Reshaping a minibinder against BetI

The starting design is a 64-residue minibinder that lays two helices and the loop between them against its target, the transcriptional regulator BetI from Pseudonocardia. All structures and binding changes here are computational predictions, not laboratory measurements.

Target sequence: MGSSSRRTAILDAALACFLADGLAGASIDDVRARSGASVGSIYHHFGGRDGLAGAVYVRALEDYQRAFVRTLAGHDGAASGVRAAVGTHLRWCLTDRPDAARFLLFCGDAARSAASGDLATANRAFFGTVLRWWRRQVDAAAVRDLPVDVLYALWLGPAQEYCRLELSGRSSTPGASTELADAAWRALRRD

Starting binder: VSEEEEDKDDRALVKFIINLIKNGISPDHYFLFFPFADPKDQLRFLLKETKNEEIRRMIEEALK

Predicted starting complex, target first:
């Protein structure tokens, strides 16, 4: 098994273990048993349980960020891009990777702390890419020129709250994706 | 991405993080996927990366 395939198998197993037993309850031996990797290999790649938790966190975050960026790259126009980003957020969290989304939402401070440098790099790249796309829409007079905190609150805040509730055990609501995408566009468009 | 564009990106990120710190707001609540145990770590990272003196002074003041 190649180094990349082994790393992926370990991270997949670790995610499952952390979700089943929590960060404190999951052991390296459980990850070994589920992944088929040796304990030595796991320590070599990740340095231990905290490093493993950090790597799981970064992989999940970067996967979401890639999906979001890819969505915006496919939409030059403001209306389609604003709506599509809401759709991608909901689909990623609730359909494609609900296990990763749950880990990101409910993971403890230790995973984030272990990932600190990698998170800083990923966040800078992601934030810059999204804001460059948004600035183009502002320059085109298609959307309101808003501070970043207000922009997030109107664009993705409702979708994130909906995801948090559904991932906590609430059943899905038919049509929610369309409703939230339309609401975001109404809030952000320039009249 | 030009140096000018990157400075715009970094300035916006720095201002956002400073606002989070000022108001005691966890980045987790604002950006599901923009989390830190300490948002000052993002500022320390940016201080190492940016050559822009205005941005550097903003960060240094925030980290006092």
């Amino acid at each position: 098994m190649g180094s990349s395939s082994r790393r992926t198998a370990i991270l997949d197993a670790a995610l499952a273990c952390f979700l089943a037993d929590g960060l404190a309850g999951a052991s390296i031996d459980d990850v070994r048993a589920r992944s088929g990797a040796s304990v030595g290999s796991i320590y070599h790649h990740f340095g231990g349980r905290d490093g493993l938790a950090g790597a799981v966190y970064v992989r999940a975050l970067e996967d979401y960020q890639r999906a979001f960026v890819r969505t915006l790259a496919g939409h030059d126009g403001a209306a389609s891009g604003v709506r599509a980003a809401v759709g991608t957020h909901l689909r990623w969290c609730l359909t494609d990777r609900p296990d990763a989304a749950r880990f990101l939402l409910f993971c403890g401070d230790a995973a984030r702390s272990a990932a600190s440098g990698d998170l800083a790099t990923a966040n800078r790249a992601f934030f810059g890419t999204v804001l460059r796309w948004w600035r183009r829409q502002v320059d085109a007079a298609a959307v309101r020129d808003l501070p970043v905190d207000v922009l997030y609150a109107l664009w993705l805040g409702p979708a994130q709250e909906y995801c948090r509730l559904e991932l906590s055990g609430r059943s899905s609501t038919p049509g929610a994706s369309t409703e939230l995408a339309d609401a975001a566009w109404r809030a952000l468009r320039r009249d | 991405v030009s140096e000018e564009e990157e400075d715009k990106d970094d300035r916006a990120l720095v201002k956002f993080i400073i606002n989070l710190i000022k108001n005691g707001i966890s980045p987790d609540h604002y950006f599901l996927f923009f989390p830190f145990a300490d948002p000052k770590d993002q500022l320390r990272f940016l201080l190492k990366e940016t050559k822009n003196e205005e941005i550097r002074r903003m960060i240094e003041e925030a980290l006092k």

Acidic side chains on the binder's helices pair with the target's Arg124, Arg132 and Arg135, while the binder's Leu13 and Phe16 rest against target Phe127. The loop reaches a largely hydrophobic region lined by the target's Tyr64, Leu105 and Tyr152. Each mutant is made from, and compared with, the best design so far, called the template.

What happens with E5Y, given that Glu5, in the binder's first helix, only grazes the target's Arg132 and Arg135? The mutant is predicted to bind more weakly. Tyrosine finds no steady partner, and binder Phe33 loses contact with target Tyr64. A negative charge near these arginines may help even without a close pairing.

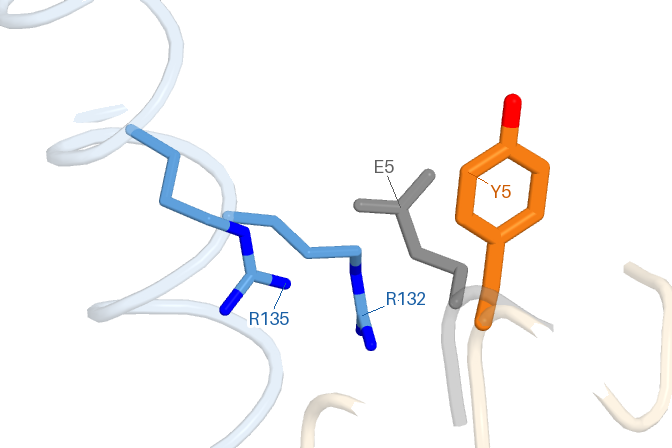
E5Y beside target Arg132 and Arg135, with the old side chain in gray, the new one in orange and target residues in blue. Here and below, any dashes link polar atoms that lie close in one sampled model; only those that persist from model to model count as bonds in the text.

How does D9V+L13Y+L32I+D38S fare? Binder Asp9 forms salt bridges with target Arg132 and Arg135, Leu13 meets target Arg124 and Phe127, Leu32 meets target Leu105 and Gln160, and Asp38 has no steady contact. The set is expected to reduce affinity sharply. Val9, Tyr13 and Ile32 all find surfaces to lie against, but the salt bridges from binder positions 9 and 6 disappear. Lost charge pairing is a plausible cause, though no substitution is tested alone.

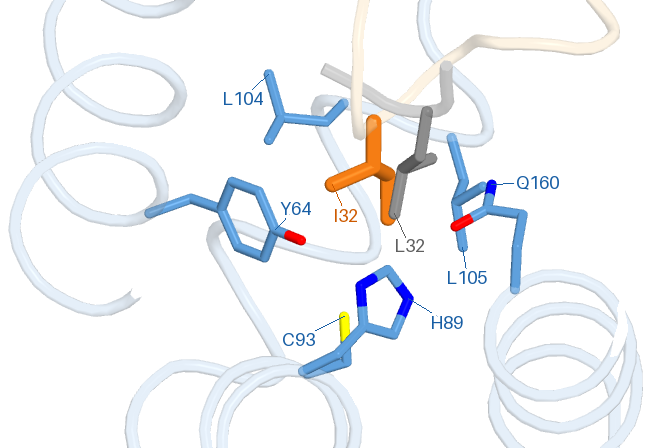
L32I among target Tyr64, Leu104, Leu105 and Gln160.

What about F31R, which replaces a loop ring lying against target Tyr152 with a long, positive side chain? This mutant is predicted to bind more tightly and becomes the template. Arg31 forms a salt bridge with target Asp109 and hydrogen bonds to the backbone of target Leu104, Leu105 and Cys107, while its own backbone bonds to target Tyr57. Carbonyls exposed at the end of a helix suit arginine well, which probably outweighs the repulsion from nearby target Arg112.

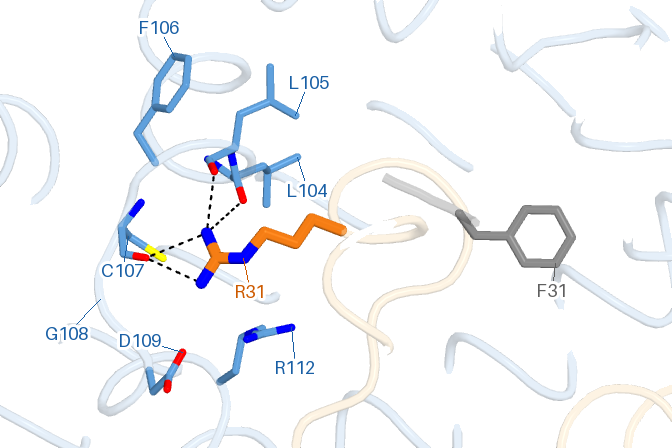
F31R near target Leu104, Leu105, Cys107, Asp109 and Arg112, with the old binder laid onto the new pose.

How does the preceding stretch of loop respond to P27E+D28E+H29K+Y30W? Pro27 brushes target Arg112, Asp28 pairs with that arginine, the His29 backbone bonds to target Gln160, and Tyr30 leans on target Tyr152. Predicted binding is much weaker. Glu27 takes over the salt bridge and Trp30 keeps the aromatic contact, but Glu28 and Lys29 hardly reach the target. Binder Leu32 and Gln42 also lose contacts, suggesting a disturbance beyond the edited stretch.

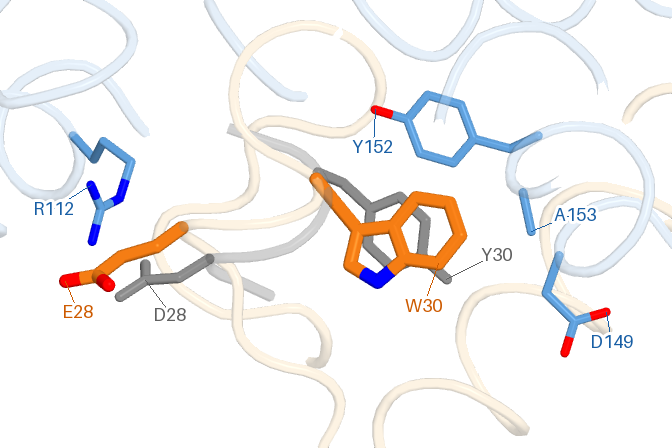
Y30W and D28E with target Arg112, Asp149 and Tyr152.

What follows from E6R+D10Q+F33D+F45W? Binder Glu6 and Asp10 pair with target Arg124, Phe45 in the second helix lies against the same residue, and Phe33 sits among the target's Tyr64, Phe68, Phe126, Tyr152 and Leu156. These substitutions are expected to reduce affinity greatly. The binder cannot be placed reliably, so its new contacts are unknown. Removing acids beside an arginine and putting a charge in a hydrophobic pocket could both contribute.

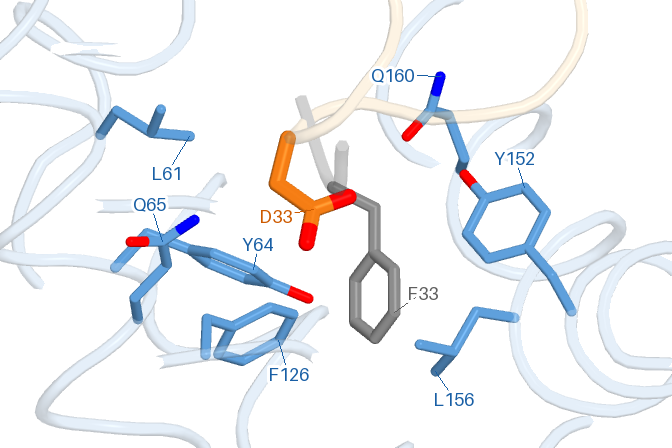
F33D with target Tyr64, Phe126, Tyr152 and Leu156.

Where does K8R+D9V+R31S+E49K lead? Binder Lys8 touches target Arg135, while Asp9, Arg31 and Glu49 make salt bridges, the last with target Arg124. The mutant is predicted to bind more weakly. Ser31 bonds to target Arg164 in place of the arginine's network, Val9 lies against target Phe127 and Gly128, and Arg8 and Lys49 make little or no contact. The combined loss of salt bridges probably matters.

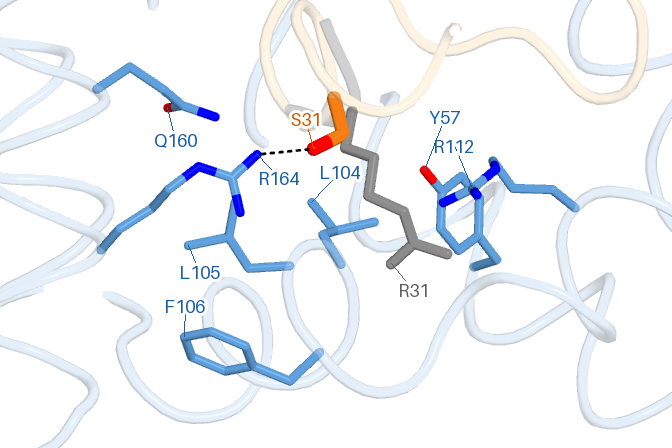
R31S near target Leu104, Leu105, Arg112 and Arg164.

What if F33V puts a small, branched side chain where the binder's ring meets the target's aromatic pocket? Predicted affinity stays about the same, and the template is kept. Val33 still touches target Phe126, Tyr152 and Leu156, and its backbone gains a hydrogen bond to target Gln65. The pocket apparently does not require a ring.

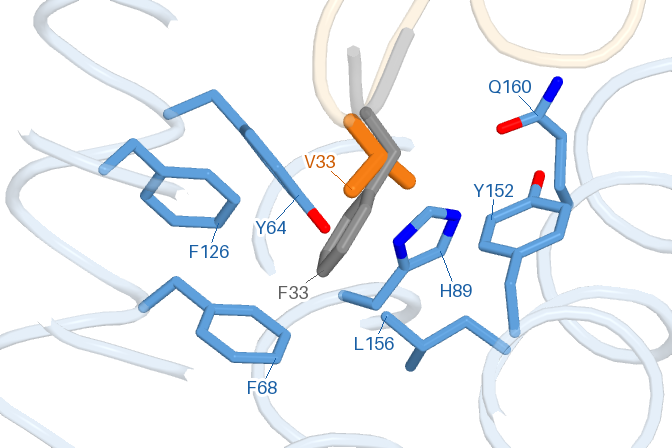
F33V among target Tyr64, Phe68, Phe126, Tyr152 and Leu156.

And E49K alone, which reverses a charge in the second helix that pairs with target Arg124? It is expected to leave affinity essentially unchanged and is not carried forward. Lys49 loses the salt bridge but still lies against the arginine. Binder Glu6 and Asp10 also pair with that residue, perhaps making this acid dispensable.

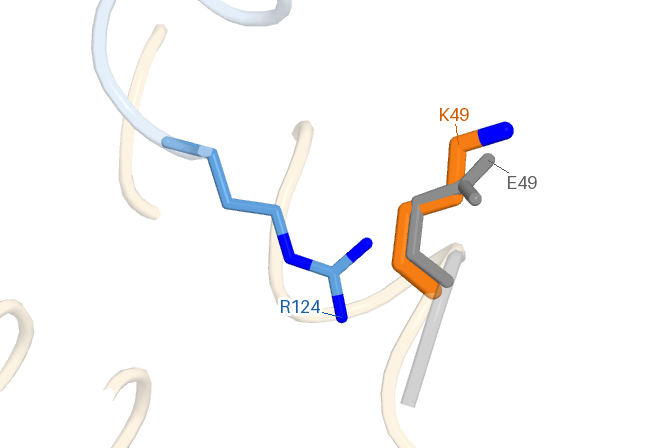
E49K beside target Arg124.

What should we expect from E5D+K8R+P27W+F33N? In this template Glu5 forms a salt bridge with target Arg135, Lys8 touches the same arginine, Pro27 skims target Arg112, and Phe33 occupies the pocket. The mutant is predicted to bind about as tightly as the template, which stays. Asp5, Arg8 and Trp27 have no steady partners, but Asn33 hydrogen bonds to target Tyr64 and Tyr152. Their hydroxyls may let the pocket accept a neutral polar group, although gains and losses could be cancelling.

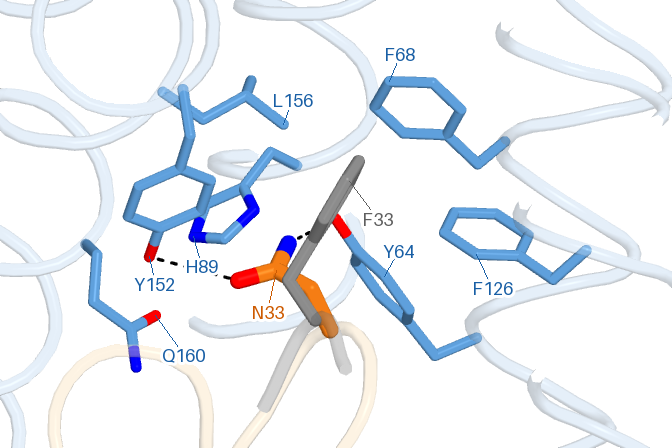
F33N with target Tyr64, Phe126 and Tyr152.

How about E6Q+D10Q+L32Y+F36E? The binder's two acids pair with target Arg124, Leu32 nestles among target Tyr64, Cys93, Leu104 and Leu105, and the Phe36 backbone bonds to target Arg112. Far weaker binding is predicted. No dependable arrangement of the complex emerges, so contacts cannot explain the result. Glutamine cannot keep the salt bridges, and tyrosine may be too large for the leucine's site.

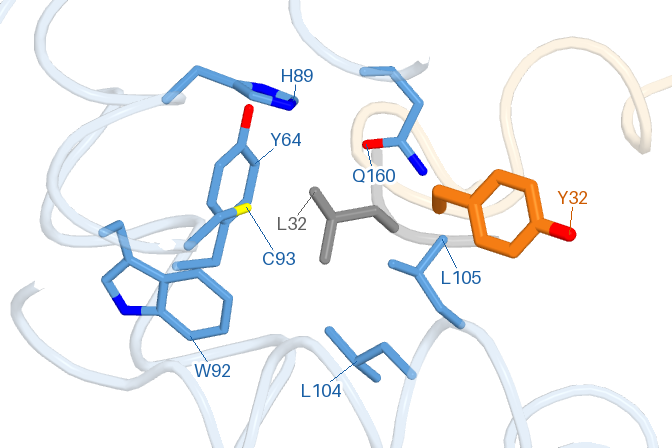
L32Y among target Tyr64, Trp92, Cys93, Leu104 and Leu105.

What does D9Q+P35M+Q42Y+F45D do? Binder Asp9 pairs with target Arg132 and Arg135, Pro35 rests on target Tyr57 and Leu61, Gln42 bonds to target Ala120 and Asn123, and Phe45 covers target Ala120, Thr121 and Arg124. The combination is expected to reduce affinity severely. Gln9 offers a hydrogen bond in place of salt bridges, Met35 retains only target Tyr57, Tyr42 makes contact without hydrogen bonds, and Asp45 shifts to target Ser116. The cost may be spread across both helices and the loop.

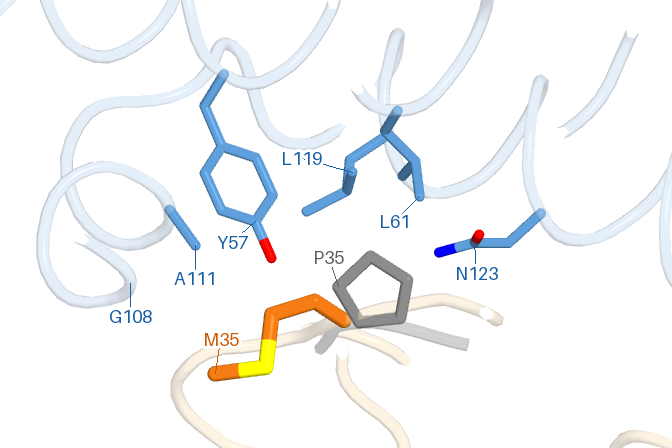
P35M near target Tyr57, Leu61 and Asn123.

What comes of V1W+L13F+N19S+L46R? Binder Val1 touches target Arg132, Leu13 meets target Arg124 and Phe127, Asn19 bonds to target Asp149, and Leu46 lies along target Arg124. This mutant is predicted to bind much more weakly. Trp1 and Phe13 keep the old partners, but Ser19 loses the hydrogen bond and Arg46 brings a positive charge against target Arg124. Repulsion is a reasonable suspect, although it is not isolated here and lysine is tolerated at binder position 49.

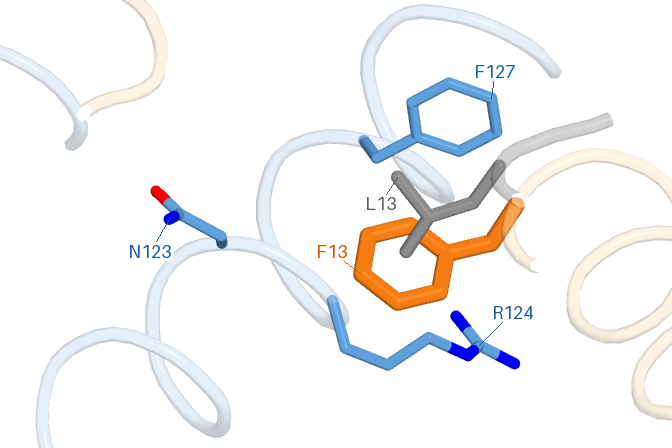
L13F beside target Asn123, Arg124 and Phe127.

Back at the pocket around target Tyr64 and Phe126, how does F33L compare with the ring? Little change in affinity is predicted, so the template keeps Phe33. Leu33 holds the pocket contacts except target Phe68 and adds a backbone bond to target Gln65. As with valine, a smaller hydrophobic side chain seems sufficient.

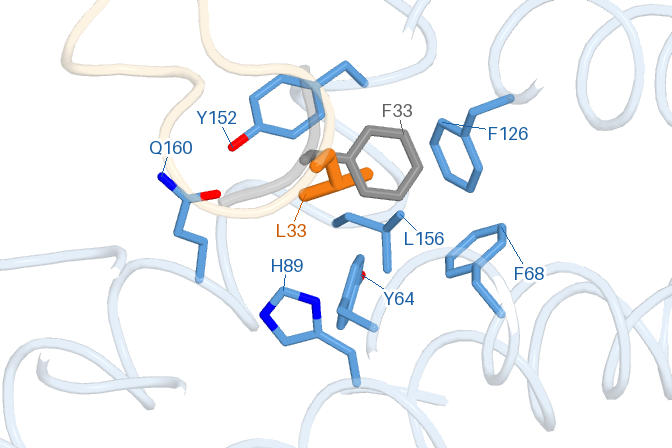
F33L among target Tyr64, Phe68, Phe126, Tyr152 and Leu156.

What happens when E5W puts a broad ring in place of the glutamate that touches target Arg132 and pairs with target Arg135? The substitution is expected to reduce affinity. Trp5 only skims those arginines, and binder Val1 and Lys8 lose their contacts with them. Together with E5Y, this suggests that an acid suits the position better than an aromatic ring.

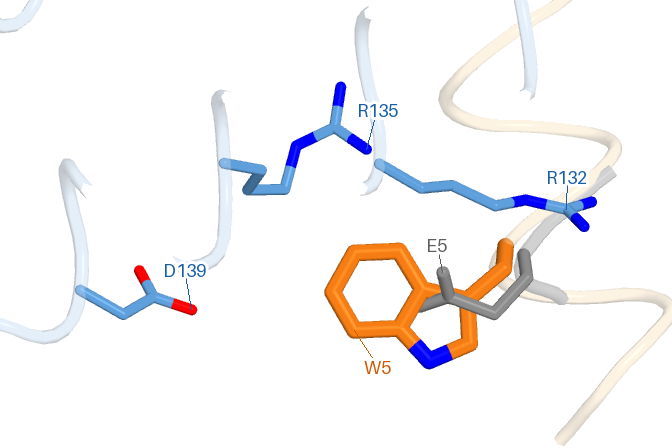
E5W near target Arg132, Arg135 and Asp139.

How does the loop take P27V+L32I+F33V+P35G? Pro27 grazes target Arg112, Leu32 and Phe33 occupy their hydrophobic sites, and Pro35 touches target Tyr57 and Leu61 while its backbone bonds to target Asn123. The mutant is predicted to bind more tightly and becomes the template. Ile32 adds target Ala101 to its neighbours, the Val33 backbone bonds to target Gln65, Gly35 keeps only the backbone bond, and Val27 remains peripheral. Binder Arg31 gains a backbone bond to target Gln160, and binder Ala37 reaches target Ser116. Replacing the prolines may let the loop settle better, but no single substitution can take the credit, and F33V alone makes little difference.

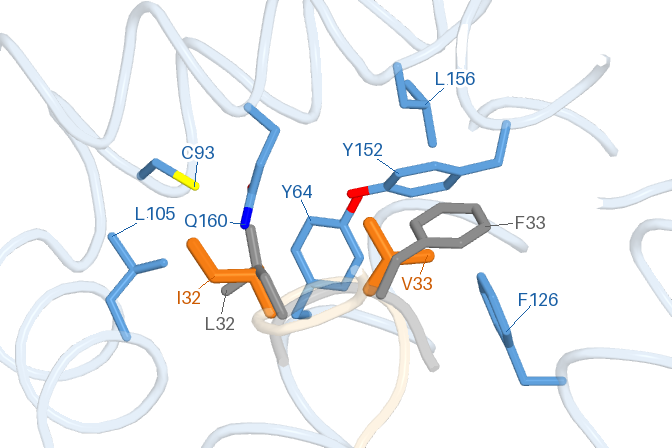
L32I and F33V among target Tyr64, Cys93, Leu105, Phe126 and Tyr152.

The best design overall therefore carries P27V+F31R+L32I+F33V+P35G, and it is predicted to bind far more tightly than the starting design.

Final binder: VSEEEEDKDDRALVKFIINLIKNGISVDHYRIVFGFADPKDQLRFLLKETKNEEIRRMIEEALK

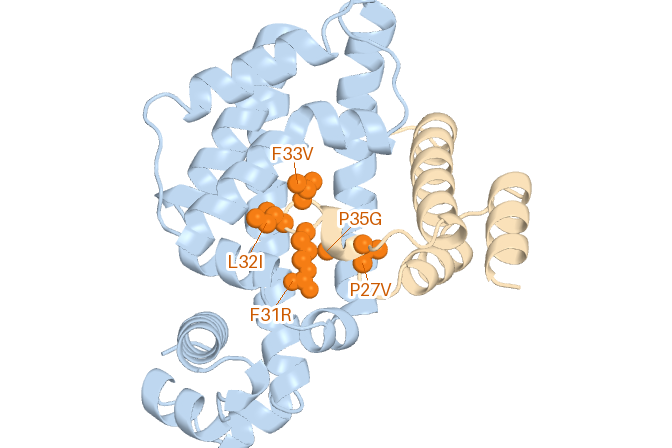
The whole final complex, with the target in pale blue, the binder in pale orange and side chains that differ from the start as orange spheres.

So what does BetI want from a binder? In the binder's loop, the predictions favor arginine at position 31, the one gain traced to a single substitution, where it reaches target Asp109 and the neighbouring backbone. They favor an aliphatic side chain at 32, with isoleucine working best in the company of Val27, Val33 and Gly35. Position 33 accepts phenylalanine, leucine or valine, and possibly asparagine. On the helices, the favored design keeps acids at 5, 6, 9 and 10 facing the target's arginines, hydrophobic side chains at 13, 16, 45 and 46, and a hydrogen-bonding glutamine at 42, while the acid at 49 appears optional.

The predictions argue against aromatic rings at binder position 5. Less certainly, because these changes come in groups, they also argue against removing the acids at 6, 9 and 10, rewriting positions 27 to 30 together, placing tyrosine at 32, or introducing charge at 33, 45 or 46.